User: How does a small binder deal with a tyrosine in a target loop that has a lysine right beside it? The target is the beta-hydroxyacyl-ACP dehydratase from Phycisphaerae, an enzyme family that works in fatty acid synthesis. The binder is a 69-residue minibinder. The sequences are:
Target: MSGGHNVPNTMIKTILEQDGDRIRATCDLSGDEDFLKDHFPTFPIMPGVMMLEVLVQAARHLLPDQDEAPWVLEGVKAMKYGQMVRPGETLEVEIIRGKTSEEGSVTFKGGGVLRRGAGIRGDGETVLSGRFTMRKRCDRSRG
Starting design: GGPWVRVDVNDDQALDVQALSPDRFRVRPRPDSNIVGVQTTLFGEAVFFEVIDRDGDLWIAMIPLERLQ

The two are predicted to dock like this:
């Protein structure tokens, strides 16, 4: 579950709704993803770090152009797990942009629910929920 | 090793984390925490912590590697 080649360039399949500070989007877990090969061979489930990557990618749609430096995850707080996402299922995320700090970090509330289809057991149950912050990556953040 | 750094899990719980090497970390729940288990994952430029508390709730926390020096 590590290495630069285990994170797809885009995990967002569909943007369901977007306005200036809110986005709802989906990520389908097909079962063919490289990160499922190690997580777990006999019981594939979406890793929590990949769920966070979906939140990050969705949140980037609410942020200014990233042509100079990408917006990256800075911190996570009170991010709680719920249901698992398995092959053939969809993670539907909702991200709400909050305040921007004086240093340029942006706070988000974010989470996601499991989608299986209307009337299917477990549909709409919470997969994760919490807060996170993002900032532009720059060399001076190291020092 | 490096300095001990606080990593928040939720409003009530936090971890103290120290880098021992680029890919090894010492992790200690802060005193009086409800944390009963922590699993550490190095992914990209950050360290992630999967946390289980006494109530059976599962949390995820993270800190960028640059904050651990």
């Amino acid at each position: 579950m590590s290495g630069g080649h285990n994170v797809p360039n885009t995990m967002i399949k569909t943007i369901l709704e977007q306005d200036g500070d809110r986005i709802r989007a989906t990520c389908d877990l097909s079962g063919d993803e490289d990160f499922l090969k190690d997580h777990f061979p006999t019981f594939p489930i979406m890793p929590g770090v990949m769920m966070l990557e979906v939140l990050v990618q969705a949140a980037r749609h609410l942020l200014p152009d990233q042509d100079e430096a990408p917006w990256v995850l800075e911190g996570v707080k009170a991010m709680k797990y719920g249901q698992m996402v398995r092959p053939g299922e969809t993670l539907e995320v909702e991200i709400i942009r909050g305040k921007t700090s004086e240093e340029g970090s942006v706070t988000f509330k974010g989470g996601g629910v499991l989608r299986r289809g209307a009337g299917i057991r477990g549909d709409g149950e919470t997969v994760l929920s919490g807060r996170f912050t993002m900032r532009k990556r720059c060399d001076r953040s190291r020092g | 090793g490096g300095p001990w750094v606080r990593v928040d899990v939720n409003d009530d719980q936090a971890l103290d984390v120290q880098a021992l090497s680029p890919d090894r970390f010492r992790v200690r729940p802060r005193p009086d925490s409800n944390i009963v288990g922590v699993q550490t994952t190095l992914f990209g430029e950050a360290v992630f912590f999967e946390v289980i508390d006494r109530d059976g709730d599962l949390w995820i926390a993270m800190i960028p590697l640059e904050r651990l020096q």

Advisor: That tyrosine is Y81, and its neighbour is K80. One caution first: the structures are modelled, and the binding effects, though plausible, are only predictions. In the starting model, the binder's E50 hydrogen-bonds to Y81, while the backbone of its L58 bonds to the backbone of Y81. The binder's D57 forms a salt bridge with K80, and its W59 lies against A78 and K80. Beside this loop is a greasy patch: the binder's F48 sits on the target's V49, L52 and L73, F43 covers V7, V49 and M50, and M62 reaches L73, E74, G75 and V76.

User: Start with L58K. What does that leucine do, and what happens when it becomes lysine?

Advisor: L58 is in the binder's sixth strand. Its backbone bonds to the backbone of Y81 and its side chain rests on the same residue. The variant comes out ahead in the prediction by a plain margin, so L58K joins the baseline. K58 keeps both contacts, so the contacts don't explain the gain. Perhaps a charged, flexible side chain simply suits this position better than a greasy one.

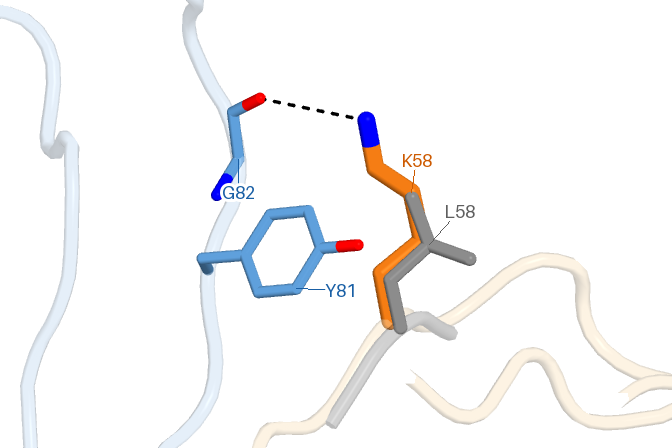
The L58K mutation beside Y81 and G82, with the old side chain in gray, the new one in orange and the target's residues in blue. These views use one predicted model apiece and draw its polar contacts as dashes; the discussion ignores those that don't recur across predictions.

User: Next is F48E, on the fifth strand. What is at stake there?

Advisor: F48 is the binder's aromatic contact with V49, L52 and L73, all of them hydrophobic. The variant is predicted to be strongly deleterious, and the baseline stays as it was. The model gives no reliable placement for the complex, so there are no new contacts to read. The likely reason is that a negative charge is a poor match for a greasy patch.

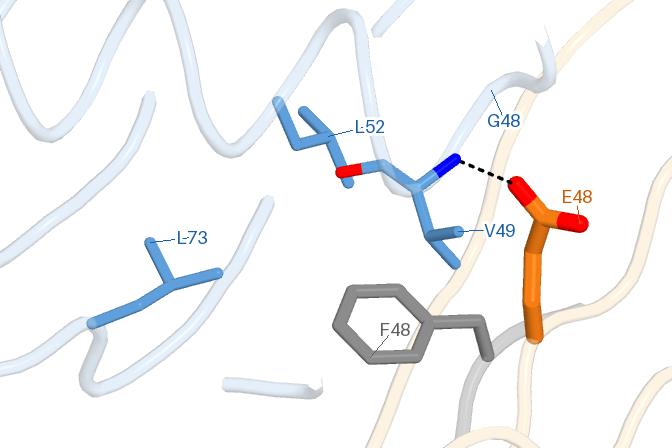
The F48E mutation, shown with G48, V49, L52 and L73 of the target.

User: What about M62L? That trades one hydrophobic residue for another.

Advisor: M62 is on the sixth strand, against L73, E74, G75 and V76. Despite the similar chemistry, the swap brings a large predicted loss, and M62 stays. L62 still meets L73, G75 and V76 but no longer touches E74, while the binder's E50 now also leans on Y81. Leucine is shorter than methionine, which may be why it covers less of this strand.

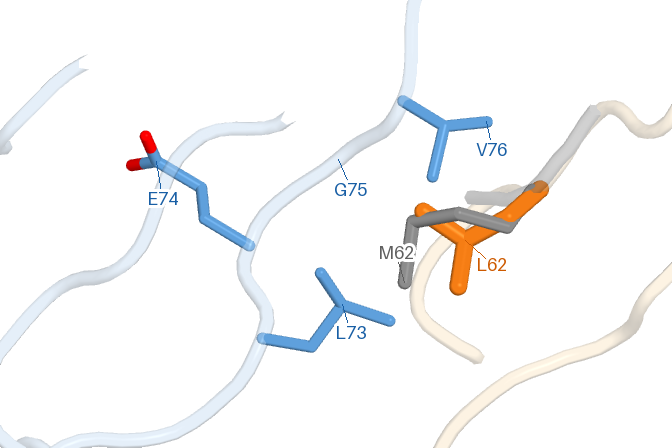
The M62L mutation, with L73, E74, G75 and V76 of the target.

User: Now two mutations together: E50D and I63V. What were those residues doing?

Advisor: The binder's E50 hydrogen-bonds to Y81, whereas I63 has no steady contact with the target. The pair ranks plainly higher than the baseline, so both mutations are carried forward. D50 keeps the hydrogen bond and now also packs against Y81; V63, like I63, touches nothing steadily. The shorter acid may sit more snugly by the tyrosine, but since the two changes came together, the gain can't be assigned to either.

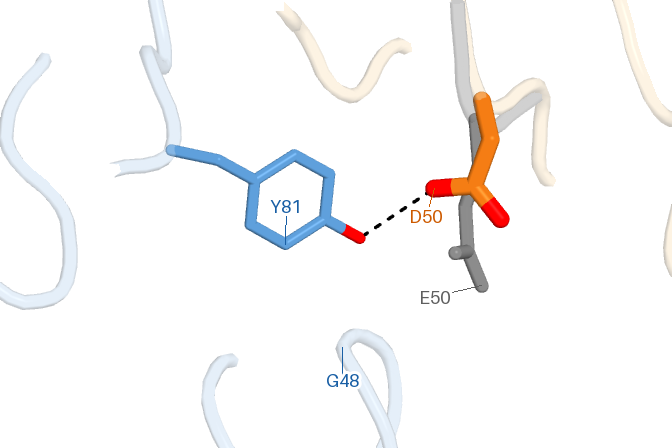
The E50D mutation, with G48 and Y81 of the target.

User: D57T takes away an acid. Which contact does that put at risk?

Advisor: The one with K80: D57 both lies against that lysine and forms a salt bridge with it. The variant comes out behind in the prediction, a plain loss, and D57 is kept. T57 still touches K80, but the salt bridge is gone. Threonine has no charge to offer the lysine, which probably accounts for the drop.

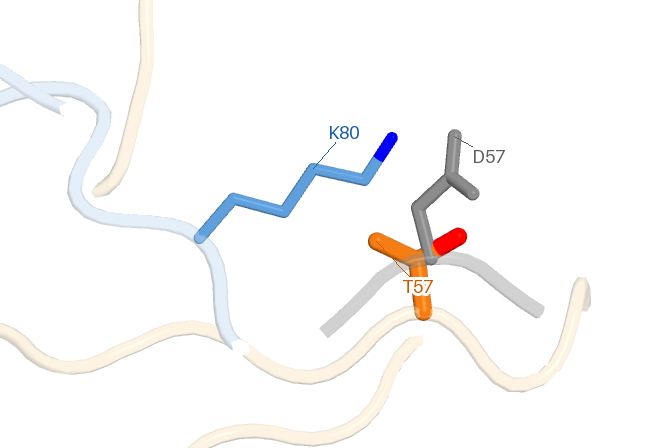
The D57T mutation beside K80 of the target.

User: And F43L combined with M62I?

Advisor: F43, on the fourth strand, now covers V49 and M50, and M62 holds its place along L73, E74, G75 and V76. Together the mutations are predicted to be strongly deleterious, and neither is kept. L43 reaches only V49, and I62 loses E74. Both new side chains are hydrophobic, so the trouble may be one of size and shape, but this pair alone can't say which change matters more.

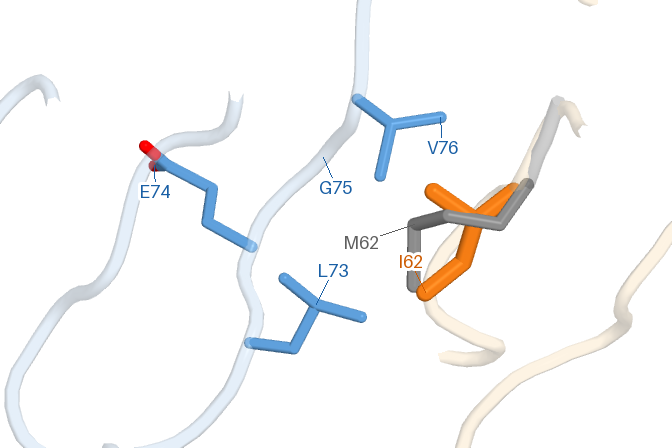
The M62I mutation from this pair, with L73, E74, G75 and V76 of the target.

User: Let's move to the first strand, with D8E and N10F.

Advisor: D8 makes only fleeting contact with V76 and K77, and N10 sits on A78. The double variant is predicted to be neutral, so the baseline doesn't change. E8 now forms a salt bridge with K77, and F10 rests on A78 just as N10 did. An added salt bridge would be expected to help, yet no net gain appears. Either it counts for little here or the other mutation offsets it.

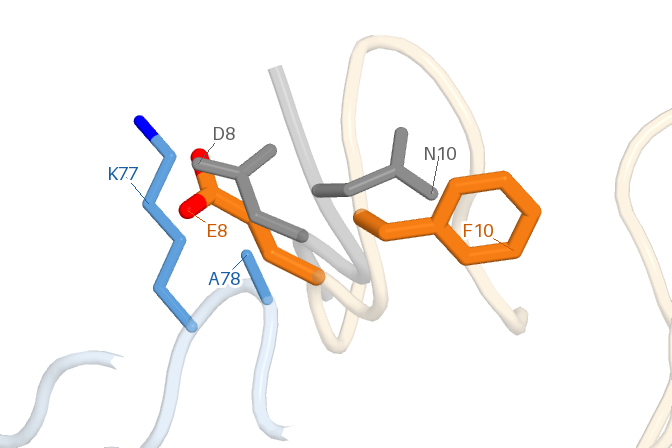
The D8E and N10F mutations, with K77 and A78 of the target.

User: M62Q keeps roughly the length of methionine but makes the side chain polar. How does it fare?

Advisor: M62 begins with its usual contacts: L73, E74, G75 and V76. The glutamine variant ranks lower, a plain predicted loss, and methionine remains. Q62 holds on to L73 and V76 but gives up E74 and G75. Length alone is evidently not enough; a polar group probably fits poorly against L73 and V76.

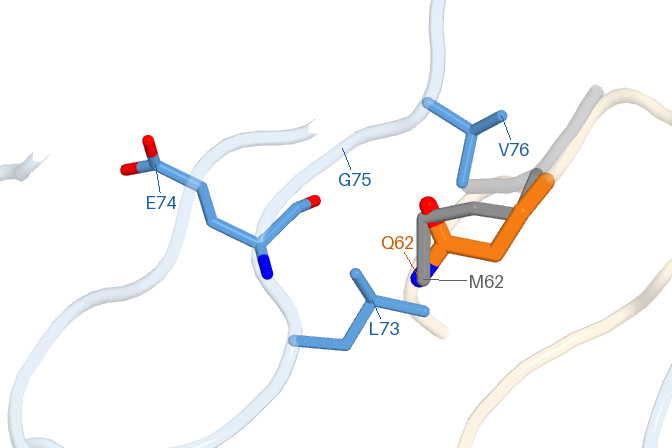
The M62Q mutation, with L73, E74, G75 and V76 of the target.

User: Then try M62I by itself, with F43 left alone.

Advisor: The methionine being replaced still spans L73, E74, G75 and V76. On its own, M62I brings a large predicted loss, and the baseline stands. I62 keeps L73, G75 and V76 and misses E74, the same pattern as in the earlier pair. So this mutation is enough to do serious harm without F43L, whose own effect stays unknown. The branched, shorter isoleucine probably can't stretch along the strand as methionine does.

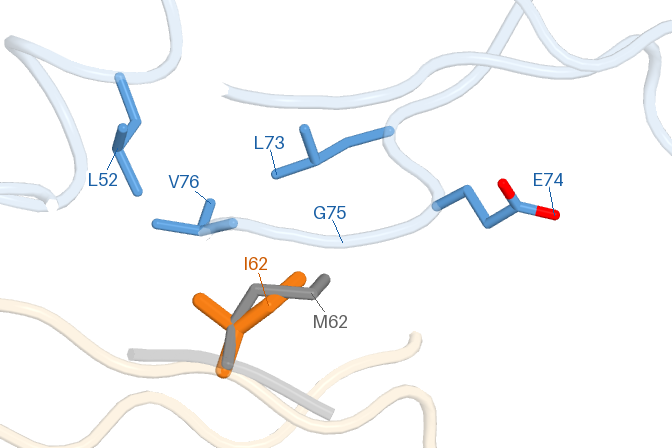
The single M62I mutation, with L52, L73, E74, G75 and V76 of the target.

User: What if D50 goes back to glutamate while W59 becomes tyrosine, so D50E with W59Y?

Advisor: D50 hydrogen-bonds to Y81 and packs against it, and W59 lies over A78 and K80. The pair is predicted to be deleterious, a plain loss, so D50 and W59 stay. E50 keeps the hydrogen bond but not the packing, while Y59 touches the same residues as the tryptophan. The contact lost at position 50 is a possible cause, as is the smaller aromatic ring at 59. The pair doesn't separate them.

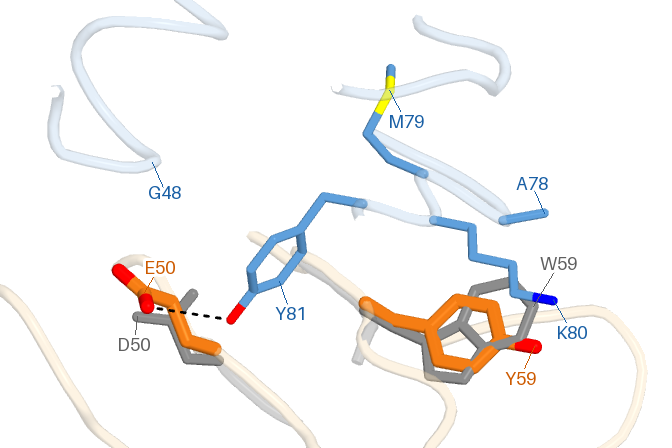
The W59Y and D50E mutations, with G48, A78, M79, K80 and Y81 of the target.

User: Suppose position 50 turns aromatic instead: D50F, along with E66D.

Advisor: D50 has its hydrogen bond and packing with Y81, and E66, in a loop of the binder, only brushes R135. In the prediction this variant ranks level with the baseline, which therefore stays. F50 now spreads over G48, V49 and Y81, D66 forms a salt bridge with R135, and the binder's I60 lets go of G48. Aromatic packing may make up for the lost hydrogen bond, but the new salt bridge could be contributing too.

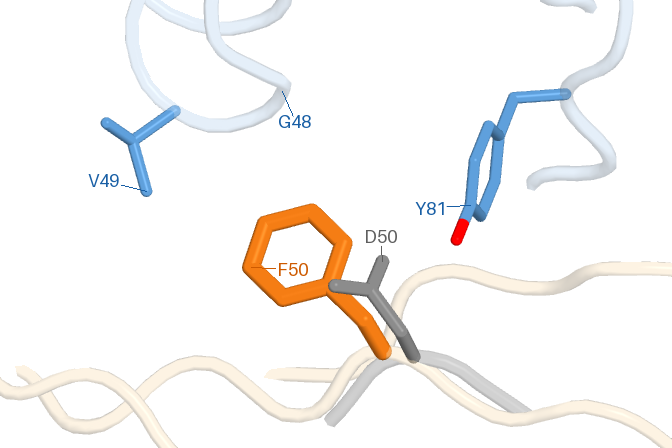
The D50F mutation, with G48, V49 and Y81 of the target.

User: Next, F48H and K58P together.

Advisor: F48 packs on V49, L52 and L73; K58 has its backbone bond to Y81 and also rests on that residue. This double variant shows a large predicted loss, and neither mutation is kept. H48 retains only V49, P58 keeps both of its contacts with Y81, and I60 loses G48. The clearest contact loss is at position 48, where histidine is smaller and more polar than phenylalanine. Even so, proline's share can't be ruled out.

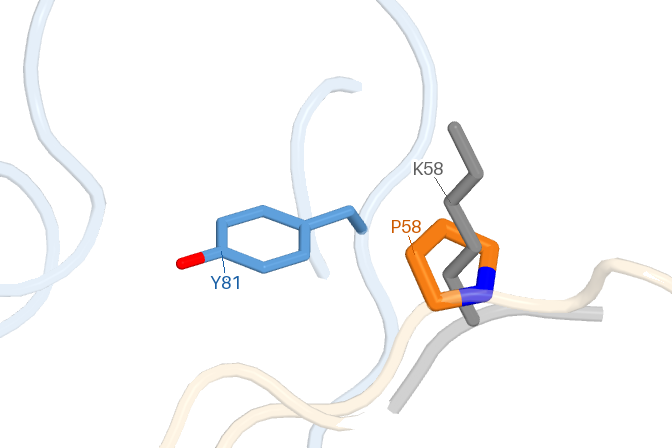
The K58P mutation from this pair, beside Y81 of the target.

User: D50N is a subtle one, since the side chain hardly changes size. Does the charge matter?

Advisor: D50 is the residue that both hydrogen-bonds to Y81 and packs on it. With asparagine there, the variant comes out plainly behind in the prediction, and aspartate is retained. N50 has only a glancing contact with Y81, and the hydrogen bond is gone. As the two side chains are so alike in size, the missing negative charge is the likeliest reason.

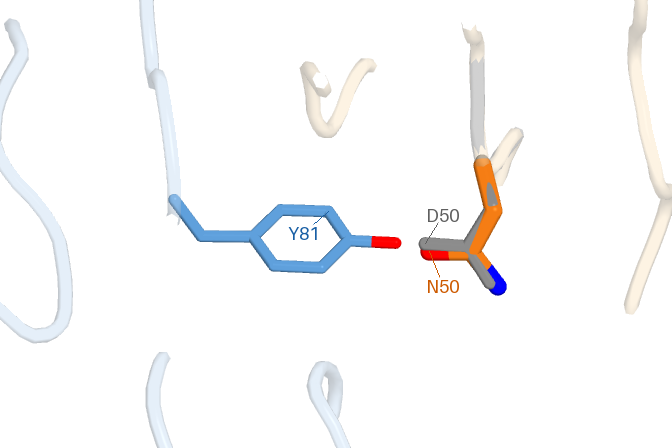
The D50N mutation beside Y81 of the target.

User: And K58Q, which removes a charge from the sixth strand?

Advisor: K58 meets Y81 through its backbone and its side chain. The change is predicted to be neutral, and the baseline keeps its lysine. Q58 makes the same contacts, and I60 picks up V49. Lysine's charge therefore seems unnecessary here; another flexible, polar side chain does about as well.

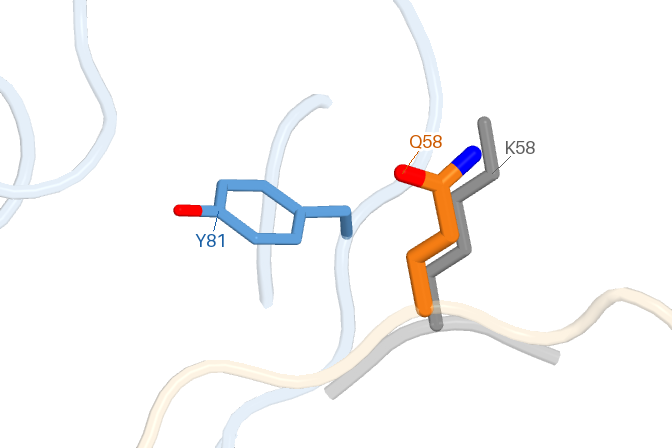
The K58Q mutation beside Y81 of the target.

User: Could M62L look different now that D50 and V63 are in the baseline?

Advisor: M62 still touches L73, E74, G75 and V76, so the starting point is much the same. The leucine variant again ranks lower, this time by a plain margin rather than a large one, and M62 is kept. As before, L62 meets L73, G75 and V76 but not E74. The shorter side chain remains the likely reason.

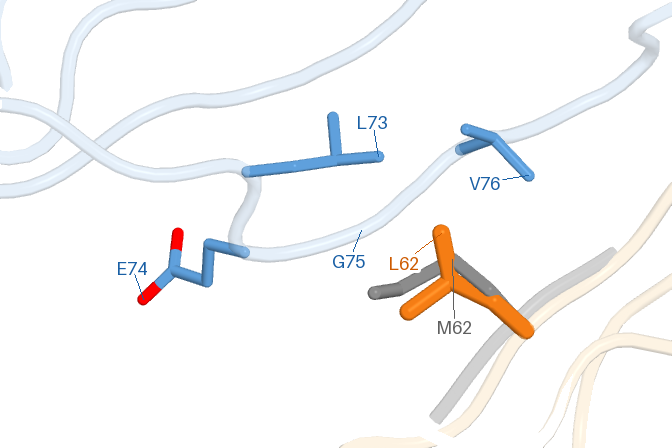
The M62L mutation in the newer baseline, with L73, E74, G75 and V76 of the target.

User: Now D57Q with W59E, two neighbours of the loop lysine.

Advisor: D57 supplies the salt bridge to K80, and W59 covers A78 and K80. Changing both gives no clear predicted gain or loss, so the baseline holds. Q57 still touches K80, and its side chain now hydrogen-bonds to the backbone of Y81; E59 lies against M79 and K80. Moving the acid from 57 to 59 may keep a favourable charge near the lysine, though the model shows no salt bridge there.

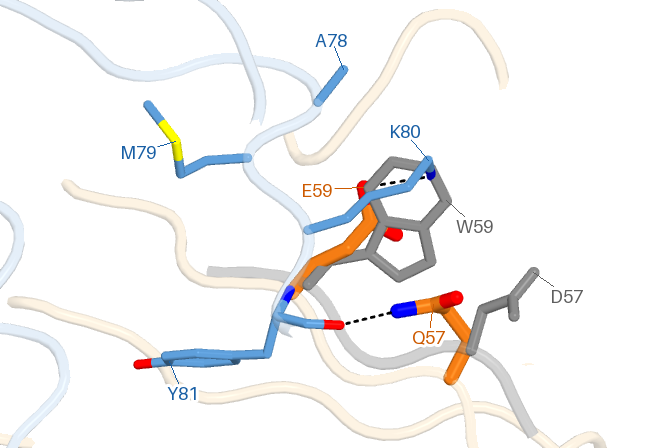
The W59E and D57Q mutations, with A78, M79, K80 and Y81 of the target.

User: What about thinning out the greasy patch, with F43G and F48I?

Advisor: F43 covers V49 and M50, and F48 covers V49, L52 and L73. The pair is predicted to be strongly deleterious, so both phenylalanines remain. G43 scarcely meets V49, and I48 keeps V49 and L52 but loses L73. Less hydrophobic surface is probably to blame, though the loss can't be divided between the two positions.

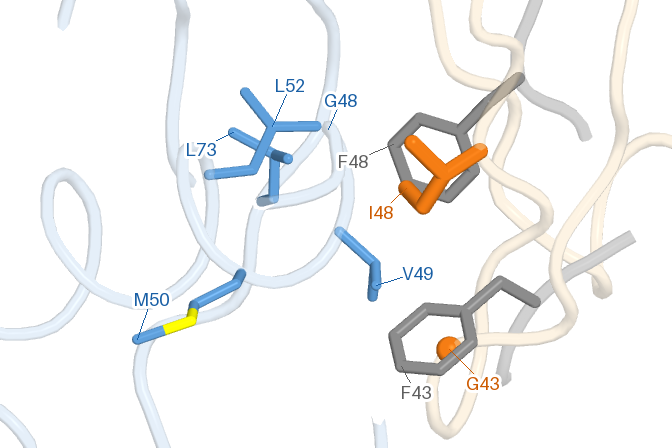
The F48I and F43G mutations, with G48, V49, M50, L52 and L73 of the target.

User: And F48Q, polar but uncharged?

Advisor: Here again the phenylalanine being replaced sits on V49, L52 and L73. The glutamine variant falls far behind in the prediction, and F48 stays. The model can't place this complex with confidence, so its contacts can't be compared. With no charge involved this time, polarity alone seems a poor match for the patch.

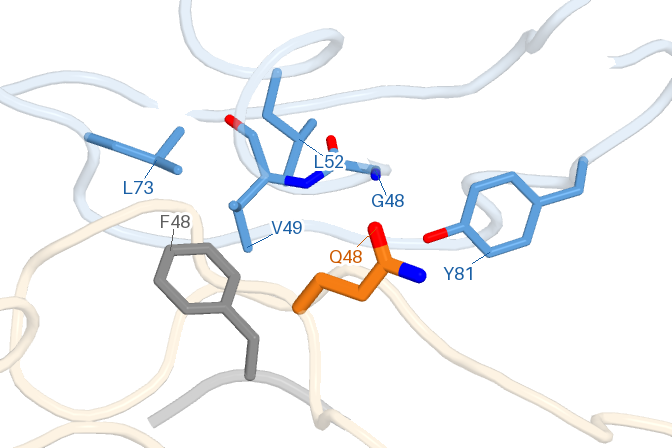
The F48Q mutation, with the variant laid onto the baseline's pose, near G48, V49, L52, L73 and Y81 of the target.

User: So which design ends up on top, and how does it compare with the start?

Advisor: It is the baseline carrying L58K, E50D and I63V, and it ranks far higher than the starting design in the prediction.
Final design: GGPWVRVDVNDDQALDVQALSPDRFRVRPRPDSNIVGVQTTLFGEAVFFDVIDRDGDKWIAMVPLERLQ

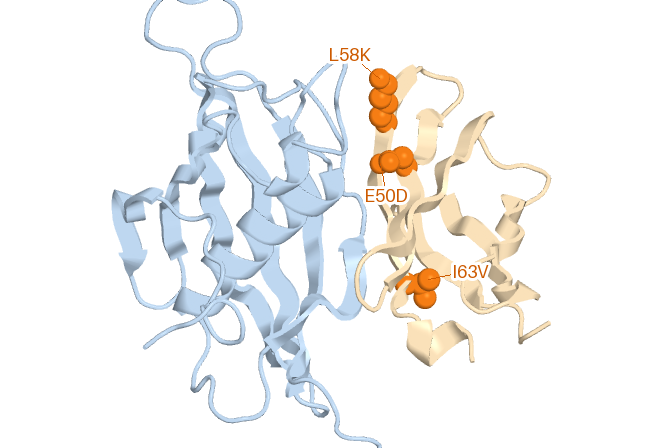
The whole final complex, with the target in pale blue, the binder in pale orange and the side chains that differ from the start as orange spheres.

User: What does this target want from a binder, then?

Advisor: The predictions favor a large aromatic side chain at 48, against V49, L52 and L73. Glutamate and glutamine each bring a large predicted loss there, and the pairs containing histidine or isoleucine fare just as badly. F43 probably helps on V49 and M50, but it was only ever changed alongside another key residue.

At 62 they favor methionine, long, flexible and hydrophobic. Leucine, isoleucine and glutamine all rank lower, and all lose E74.

Around the loop, they favor aspartate at 50 for Y81. Asparagine is predicted to be worse, and glutamate looks weaker, though only in pairs; phenylalanine holds level alongside E66D. An acid at 57 suits K80: threonine alone costs binding in the prediction, while glutamine is tolerated when W59E comes with it. Position 58 favors a flexible polar side chain, lysine or glutamine, over leucine. W59 was never changed alone, so its own worth stays open.

What to avoid, then, is polar or charged groups on the greasy patch, shorter stand-ins for M62, and the loss of the acids facing Y81 and K80 with nothing to replace them. The backbone bonds from V9 to A78, I60 to M79 and position 58 to Y81 also look worth preserving, although no variant tests them directly.